Mutating a minibinder against a RelE/ParE family toxin

The site on this type II toxin-antitoxin system RelE/ParE family toxin posed a mixed chemical problem. Exposed isoleucines and aromatic rings lay among loops rich in lysine and arginine, so a partner had to cover greasy surface while accommodating the charges around it. The starting design was a 72-residue minibinder.

Target sequence: MFEVYLSGKASKTLRRLDKKTAGKIKRILTSLRTSPIPIRKHDVRKVSGARDFYRIRVSDFRIVYRILWGIKEINVIKISRKDDETYKLKR

Starting binder: MELFAVIQYVDNKKGRRLEVKGIFSTDEAAEKYVKELEKKEKDKDVKYLPIPFLDEKELEENVEILRKSFMQ

Predicted complex (target, then binder):
Amino acid sequence: MFEVYLSGKASKTLRRLDKKTAGKIKRILTSLRTSPIPIRKHDVRKVSGARDFYRIRVSDFRIVYRILWGIKEINVIKISRKDDETYKLKR
Amino acid sequence: MELFAVIQYVDNKKGRRLEVKGIFSTDEAAEKYVKELEKKEKDKDVKYLPIPFLDEKELEENVEILRKSFMQ
């Protein structure tokens, strides 16, 4: 079972989202504990050019996370809107 | 040295299964192989995604984690 940790940035974003969207995201994050790549139920992609990073699309948002397989940890790096194209994940 | 395994995820009318399709020495080669597989793939219920691993034992453990979660 994986331990899921949110960055300060990701945690702050989650707290600012509306209740319905935050609830969807929290359920996905909880599911990562036993399904680190939930490709059956969600749109999961590898982040191009970034080792060990994955992205899940949920509604208008993207969850970027890293899987640390050896220690069974998942680090949620950020939660952002898909239209936030000023960040380096757009390449 | 970290290696990369391309995993095939299938969830269609013939059943649900997960297979290792190839092993690569770089993230770039694994991603390129995924794109080649996706280009030829006609079944929308087939997905490809790479995972890293250090050795055969870790690959087997990680694939089994993925298989258990995918099969449920």

All structures and binding outcomes here were computed, not measured. Each round applied script-chosen mutations to the current lead, initially the starting binder.

Round 1. The L49F/P52A/N62T variant was predicted to bind less tightly than the current lead. Binder L49, on strand 3, had nestled among target I37, I39, R45 and Y54, while binder P52 met target D52 and binder N62 met target W69. The variant could not be placed reliably, so crowding by phenylalanine remained a guess.

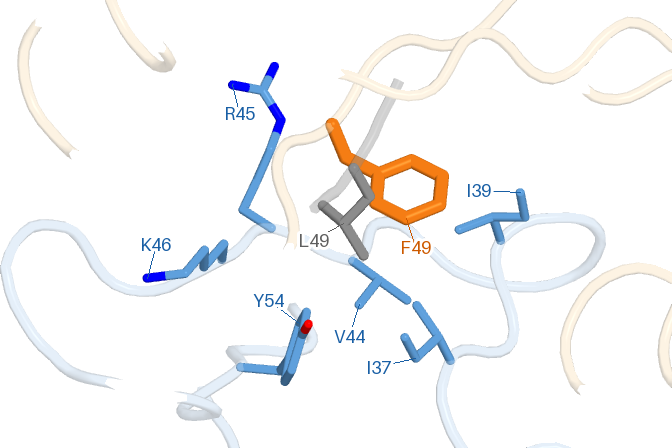
L49F near target I37, I39, R45 and Y54, with the old side chain gray, the new one orange and target residues blue. The close-ups each come from a single predicted structure, whose polar contacts are dashed; the text goes by what most predictions agree on, which may be fewer bonds.

Round 2. With Y9I/Q72E installed, the design was modelled as an inferior binder. Its Y9, on strand 1, had leaned on target I39, and its terminal Q72 had made a backbone hydrogen bond to target R40. No dependable arrangement emerged, though the shorter, branched isoleucine may have covered less surface than the ring.

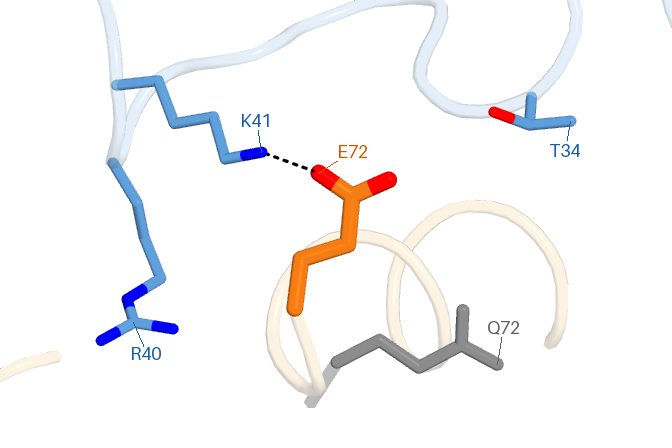
Q72E beside target T34, R40 and K41.

Round 3. The binder with E2Q/D27W/E31D was a weaker predicted hit than the current lead. Binder E2 and D27 had formed salt bridges with target R51 and K46, respectively, and binder E31 had grazed that lysine. The new geometry was uncertain, but removing two paired acids plausibly cost attraction.

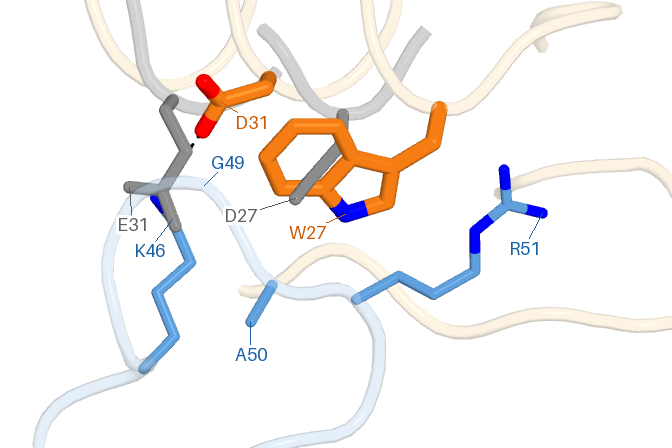
D27W and E31D near target K46, G49 and R51.

Round 4. L49Y/N62V was computed to be a probable impairment. The binder positions facing the target's I37/I39 patch and W69 changed together again, leaving no trustworthy placement. A second loss with a ring at binder position 49 suggested, without isolating it, that leucine's shape fitted better.

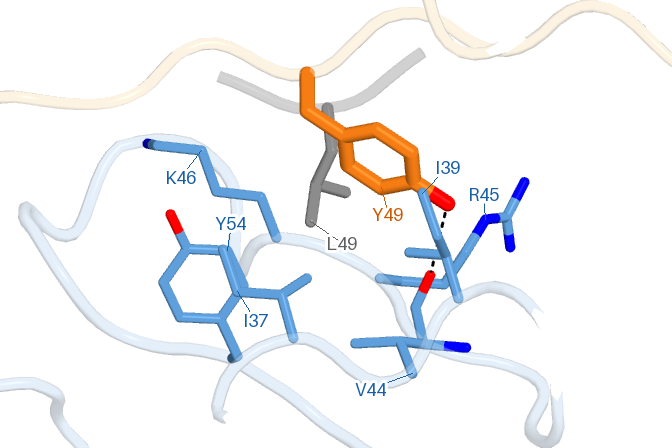
L49Y among target I37, I39, R45 and Y54.

Round 5. Upon E31K/L49R/L66F, the complex was predicted to form far less readily. Binder L66, on helix 2, had rested against target I37 and W69. New contacts could not be assigned, but lysine near target K46 and arginine near target R45 would have added positive charge to an already basic neighbourhood.

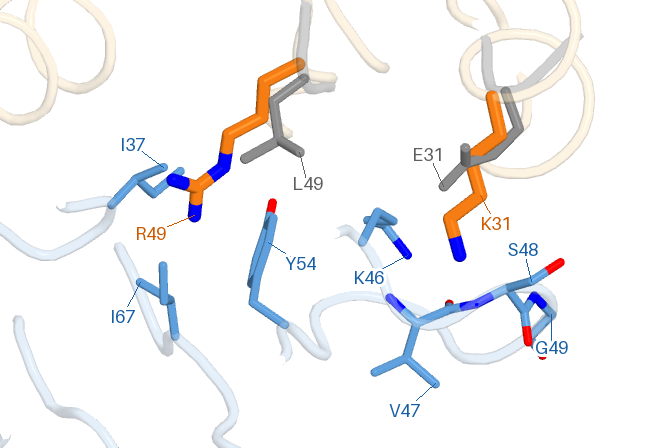
L49R and E31K, overlaid on the earlier pose, near target I37, K46 and Y54.

Round 6. The Y9M/D27T/L49I variant was predicted to bind far less tightly than the current lead. It replaced two side chains touching target I39 and removed the acid paired with target K46. Even isoleucine, which branches closer to the backbone, may not have reproduced leucine's fit, although no reliable structure showed this.

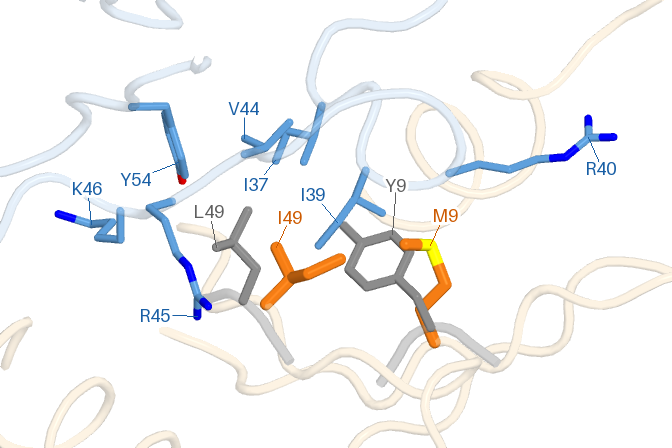
L49I and Y9M, overlaid on the earlier pose, near target I37, I39 and Y54.

Round 7. With R16W/L49D installed, the design was expected to be an inferior binder. Binder R16, on strand 2, had lain against target R40 despite their shared charge. The variant's placement was unclear; any relief of repulsion may have been outweighed by putting aspartate on a largely hydrophobic patch.

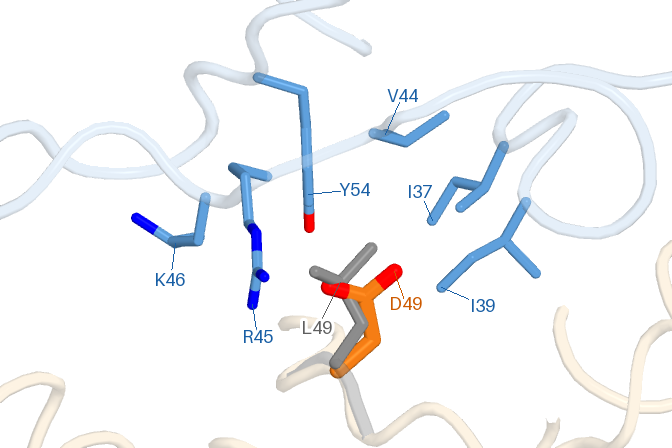
L49D, overlaid on the earlier pose, among target I37, I39, R45 and Y54.

Round 8. The binder with E38Q/K47R/N62Q was a stronger predicted hit and became the current lead. Binder Q38 gave up the salt bridge to target R45, while binder R47 and Q62 retained contact with target I39 and W69, respectively. Elsewhere, binder E31 gained a salt bridge to target K46 and a hydrogen bond to the target's G49 backbone, and binder L49 slipped off target I37 and Y54. Better anchoring of helix 1 through its E31 may have repaid those losses, but no single mutation could be credited.

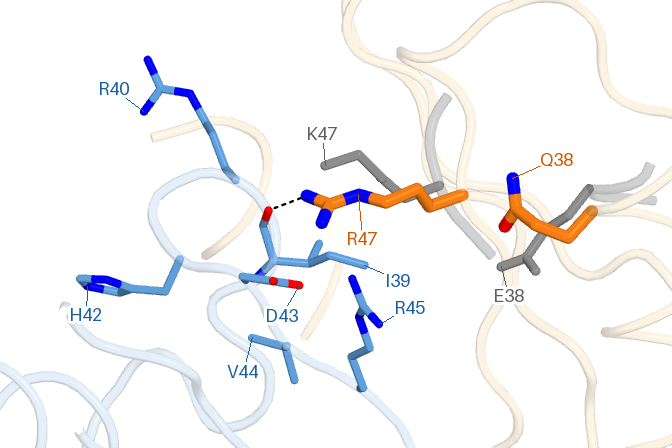
K47R and E38Q near target I39, R40 and R45.

Round 9. Y9F/D27N/Q62K was computed to be a probable wash and was not kept. Binder F9 still touched target I39, and binder N27 hydrogen-bonded to target S48 in place of the bridge to target K46. Binder K62 stayed on target W69 and paired with target D52, but approached the like charge of target R51. The binder's E31 lost both new bonds, its L49 regained both lost contacts, and its F4 shifted from target R51 to K46. These exchanges apparently cancelled.

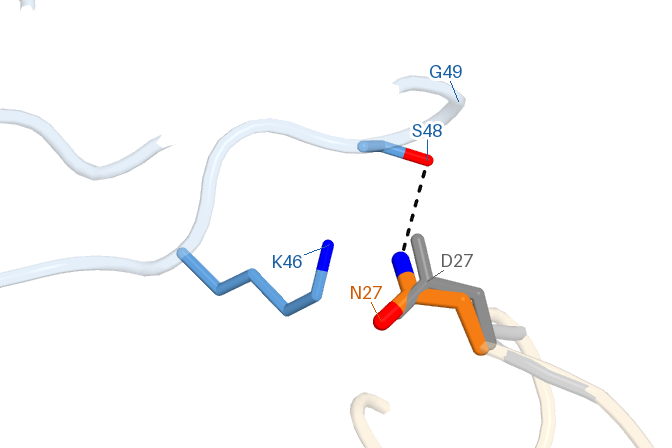
D27N near target K46, S48 and G49, with the old binder overlaid on the new pose.

Round 10. Upon Y9D/E31W/F70Y, the complex was predicted to form far less readily. Binder E31 had engaged target K46, S48 and G49, while binder Y9 and F70 had both covered target I39. No credible pose resulted. Trading a bonded acid for a ring, and a nonpolar contact for a charge, probably mismatched both regions.

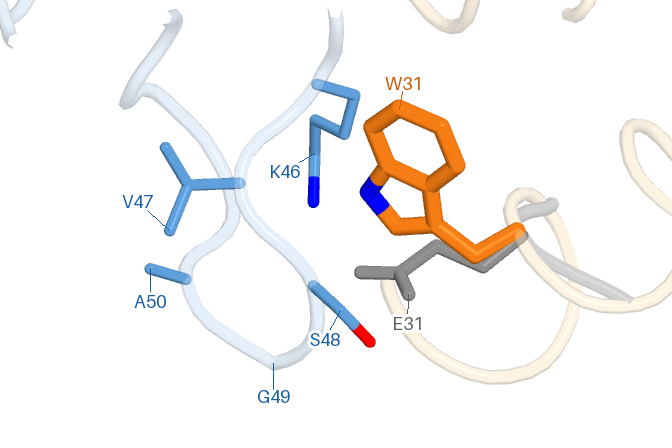
E31W, overlaid on the earlier pose, beside target K46, S48 and G49.

Round 11. The E2Y/R47I/I65W variant was predicted to bind far less tightly than the current lead. Binder I65 had fitted among target F2, P36 and W69, where tryptophan may have been too bulky. The acid bridging target R51 and the arginine touching target I39 went too, and the uncertain structure left the cause open.

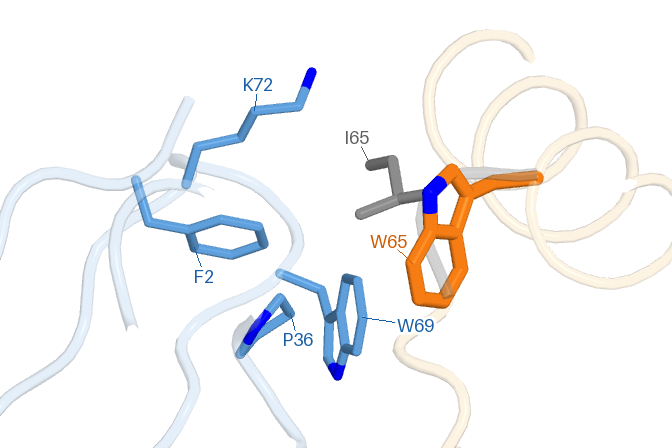
I65W, overlaid on the earlier pose, among target F2, P36 and W69.

Round 12. With E2Y/F4D/D11Y installed, the design was modelled as a markedly inferior binder. Target R51 had been held by binder E2 through charge and by binder F4 through its ring; binder D11 had only brushed target R40. Dismantling that double hold was a plausible cause, though the new contacts were unresolved.

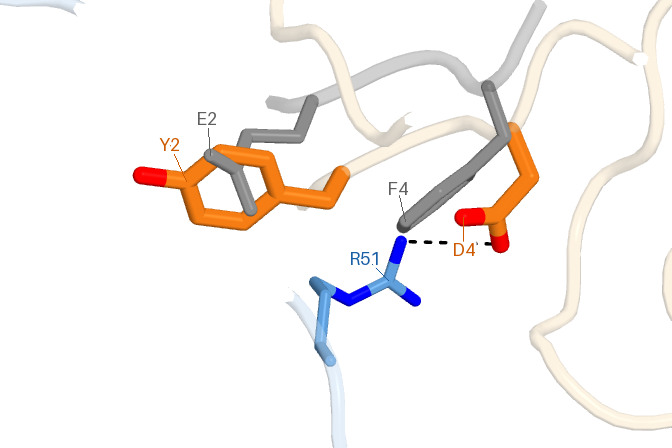
E2Y and F4D beside target R51.

Round 13. The binder with R16D/F70Y was a much weaker predicted hit than the current lead. Charge alone would have favored aspartate beside target R40, but binder R16 had also made direct contact there. Binder F70 had lain against target I39 and R40, where an added hydroxyl might have fitted poorly. Without a dependable pose, neither explanation could be confirmed.

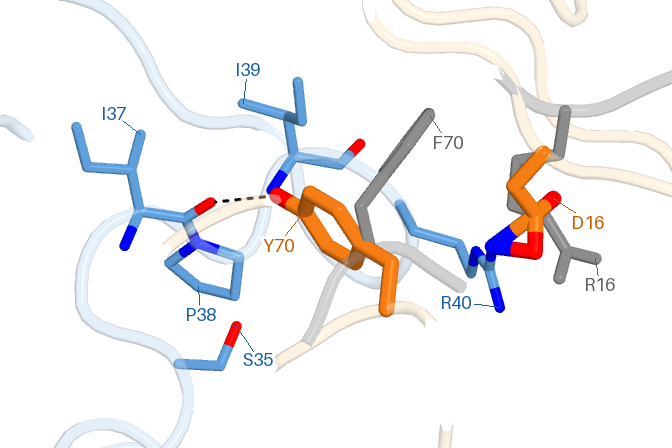
F70Y and R16D near target I37, I39 and R40.

Round 14. D27A/L49Y/L66F was computed to be a probable impairment, and a large one. Alanine removed the binder acid that had met target K46 and R51, and rings replaced the leucines facing target I39 and I37. The binder could not be positioned with confidence, as in earlier variants carrying either ring.

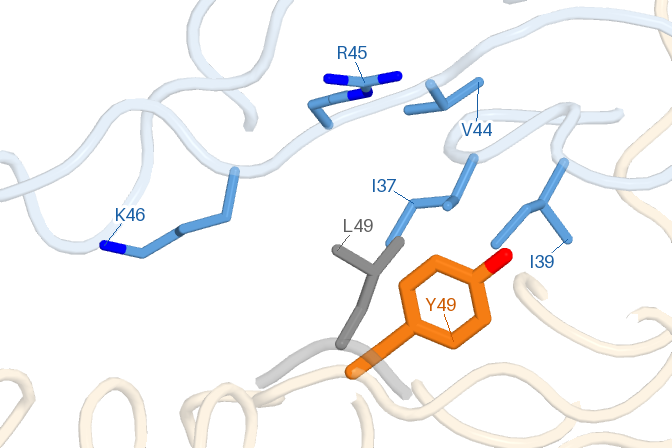
L49Y, overlaid on the earlier pose, near target I39, R45 and K46.

Round 15. Upon Y9F/P50S/S69G, the complex was predicted to form far more readily, and this variant became the current lead. Binder F9 stayed on target I39. Binder S50 kept the backbone hydrogen bond to target Y54 but lost proline's contact with target K46, and binder G69 only skimmed target T34 and S35, the latter previously a steady contact. Binder E31 settled against target K46, while binder L49 left target R45 and K46 for I37. Removing proline may have relaxed strand 3, but the contacts did not explain so large a gain.

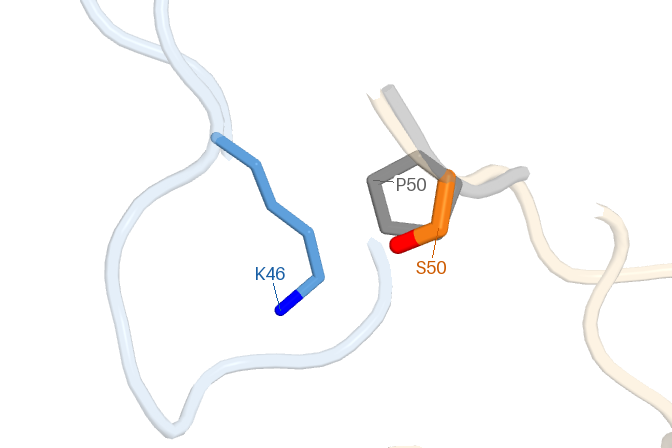
P50S beside target K46.

Round 16. The S50E/G69I/F70L variant was predicted to bind far less tightly than the current lead. It put charge at the position bonded to target Y54, added bulk near target T34 and S35, and removed the ring covering target I39 and R40. Any of these could have hurt, and no reliable geometry distinguished them.

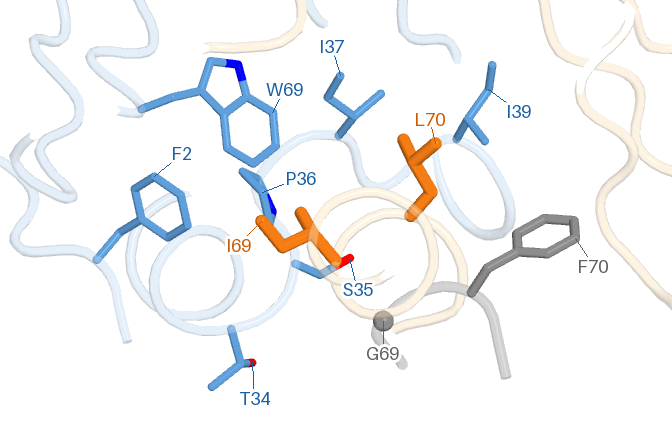
G69I and F70L, overlaid on the earlier pose, near target T34, S35 and I39.

Round 17. With Q38E/E58A installed, the design was modelled as a superior binder and became the current lead. The restored binder E38, like the glutamine it replaced, made no lasting target contact. Binder A58 lost glutamate's glancing approach to target W69 and G70, and binder L49 recovered target Y54. The benefit may have been indirect, since contacts at the mutated positions did not account for it.

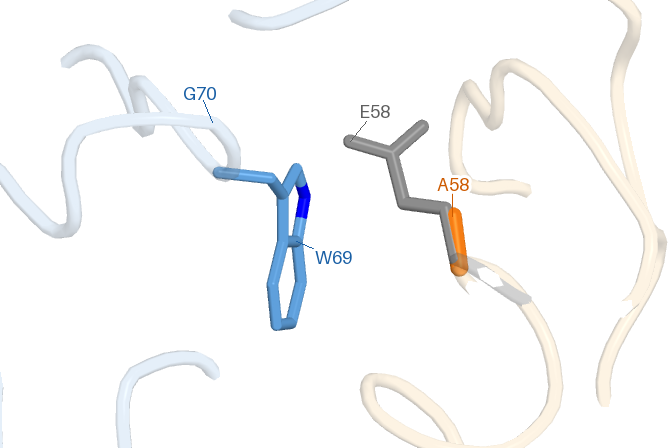
E58A near target W69 and G70.

Round 18. The binder with E31I/Q62N was a much weaker predicted hit than the current lead. Binder I31 still touched target K46 but lost the salt bridge, along with hydrogen bonds to target S48 and the target's G49 backbone. Binder N62 stayed on target W69, joined by binder I51, and binder E2 neared the like-charged target D52. The lost polar network seemed the likeliest cause, although shortening binder residue 62 may have contributed.

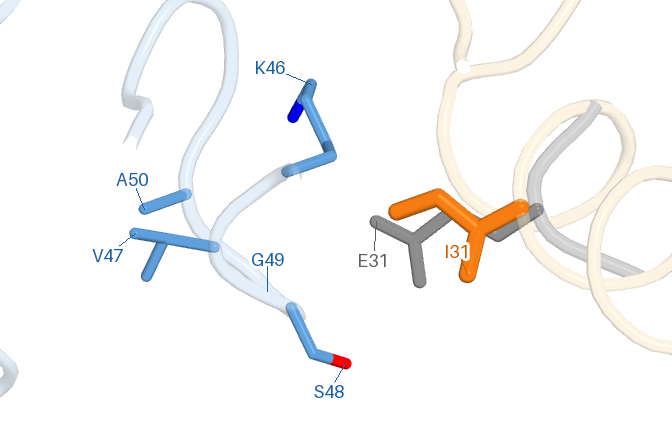
E31I beside target K46, S48 and G49.

The round 17 design was the best overall, with a confidently modelled interface and far better predicted binding than the start. It carried Y9F/K47R/P50S/E58A/N62Q/S69G, its position 38 having returned to glutamate.

Final binder: MELFAVIQFVDNKKGRRLEVKGIFSTDEAAEKYVKELEKKEKDKDVRYLSIPFLDEKALEEQVEILRKGFMQ

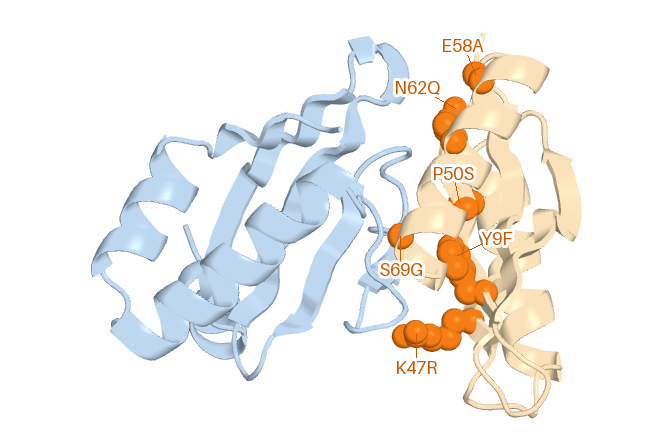
The final complex, with the target pale blue, the binder pale orange and side chains differing from the start as orange spheres.

The predictions favored closely fitted hydrophobic contacts bordered by acids. Binder L49 covered target I37, I39 and Y54, with binder F9, R47 and F70 also meeting target I39. On helix 2, the binder's aliphatic I65 and L66 together covered target F2, P36, I37 and W69, and its Q62 joined them on the tryptophan. Around these, binder E31 bonded to target K46, S48 and G49, while binder E2, D11, D27 and E61 paired with target R51, R40, K46 and K72, respectively. Binder S50, whose backbone bonded to target Y54, was favored as a group with binder F9 and G69.

The predictions disfavored variants that replaced binder L49 or F70, put rings at binder positions 65 or 66, or exchanged binder E31 for a nonpolar or basic residue. Because mutations always came in groups, these preferences remained inferences. They pointed toward preserving the shapes of the hydrophobic side chains and keeping acids opposite target K46 and R51.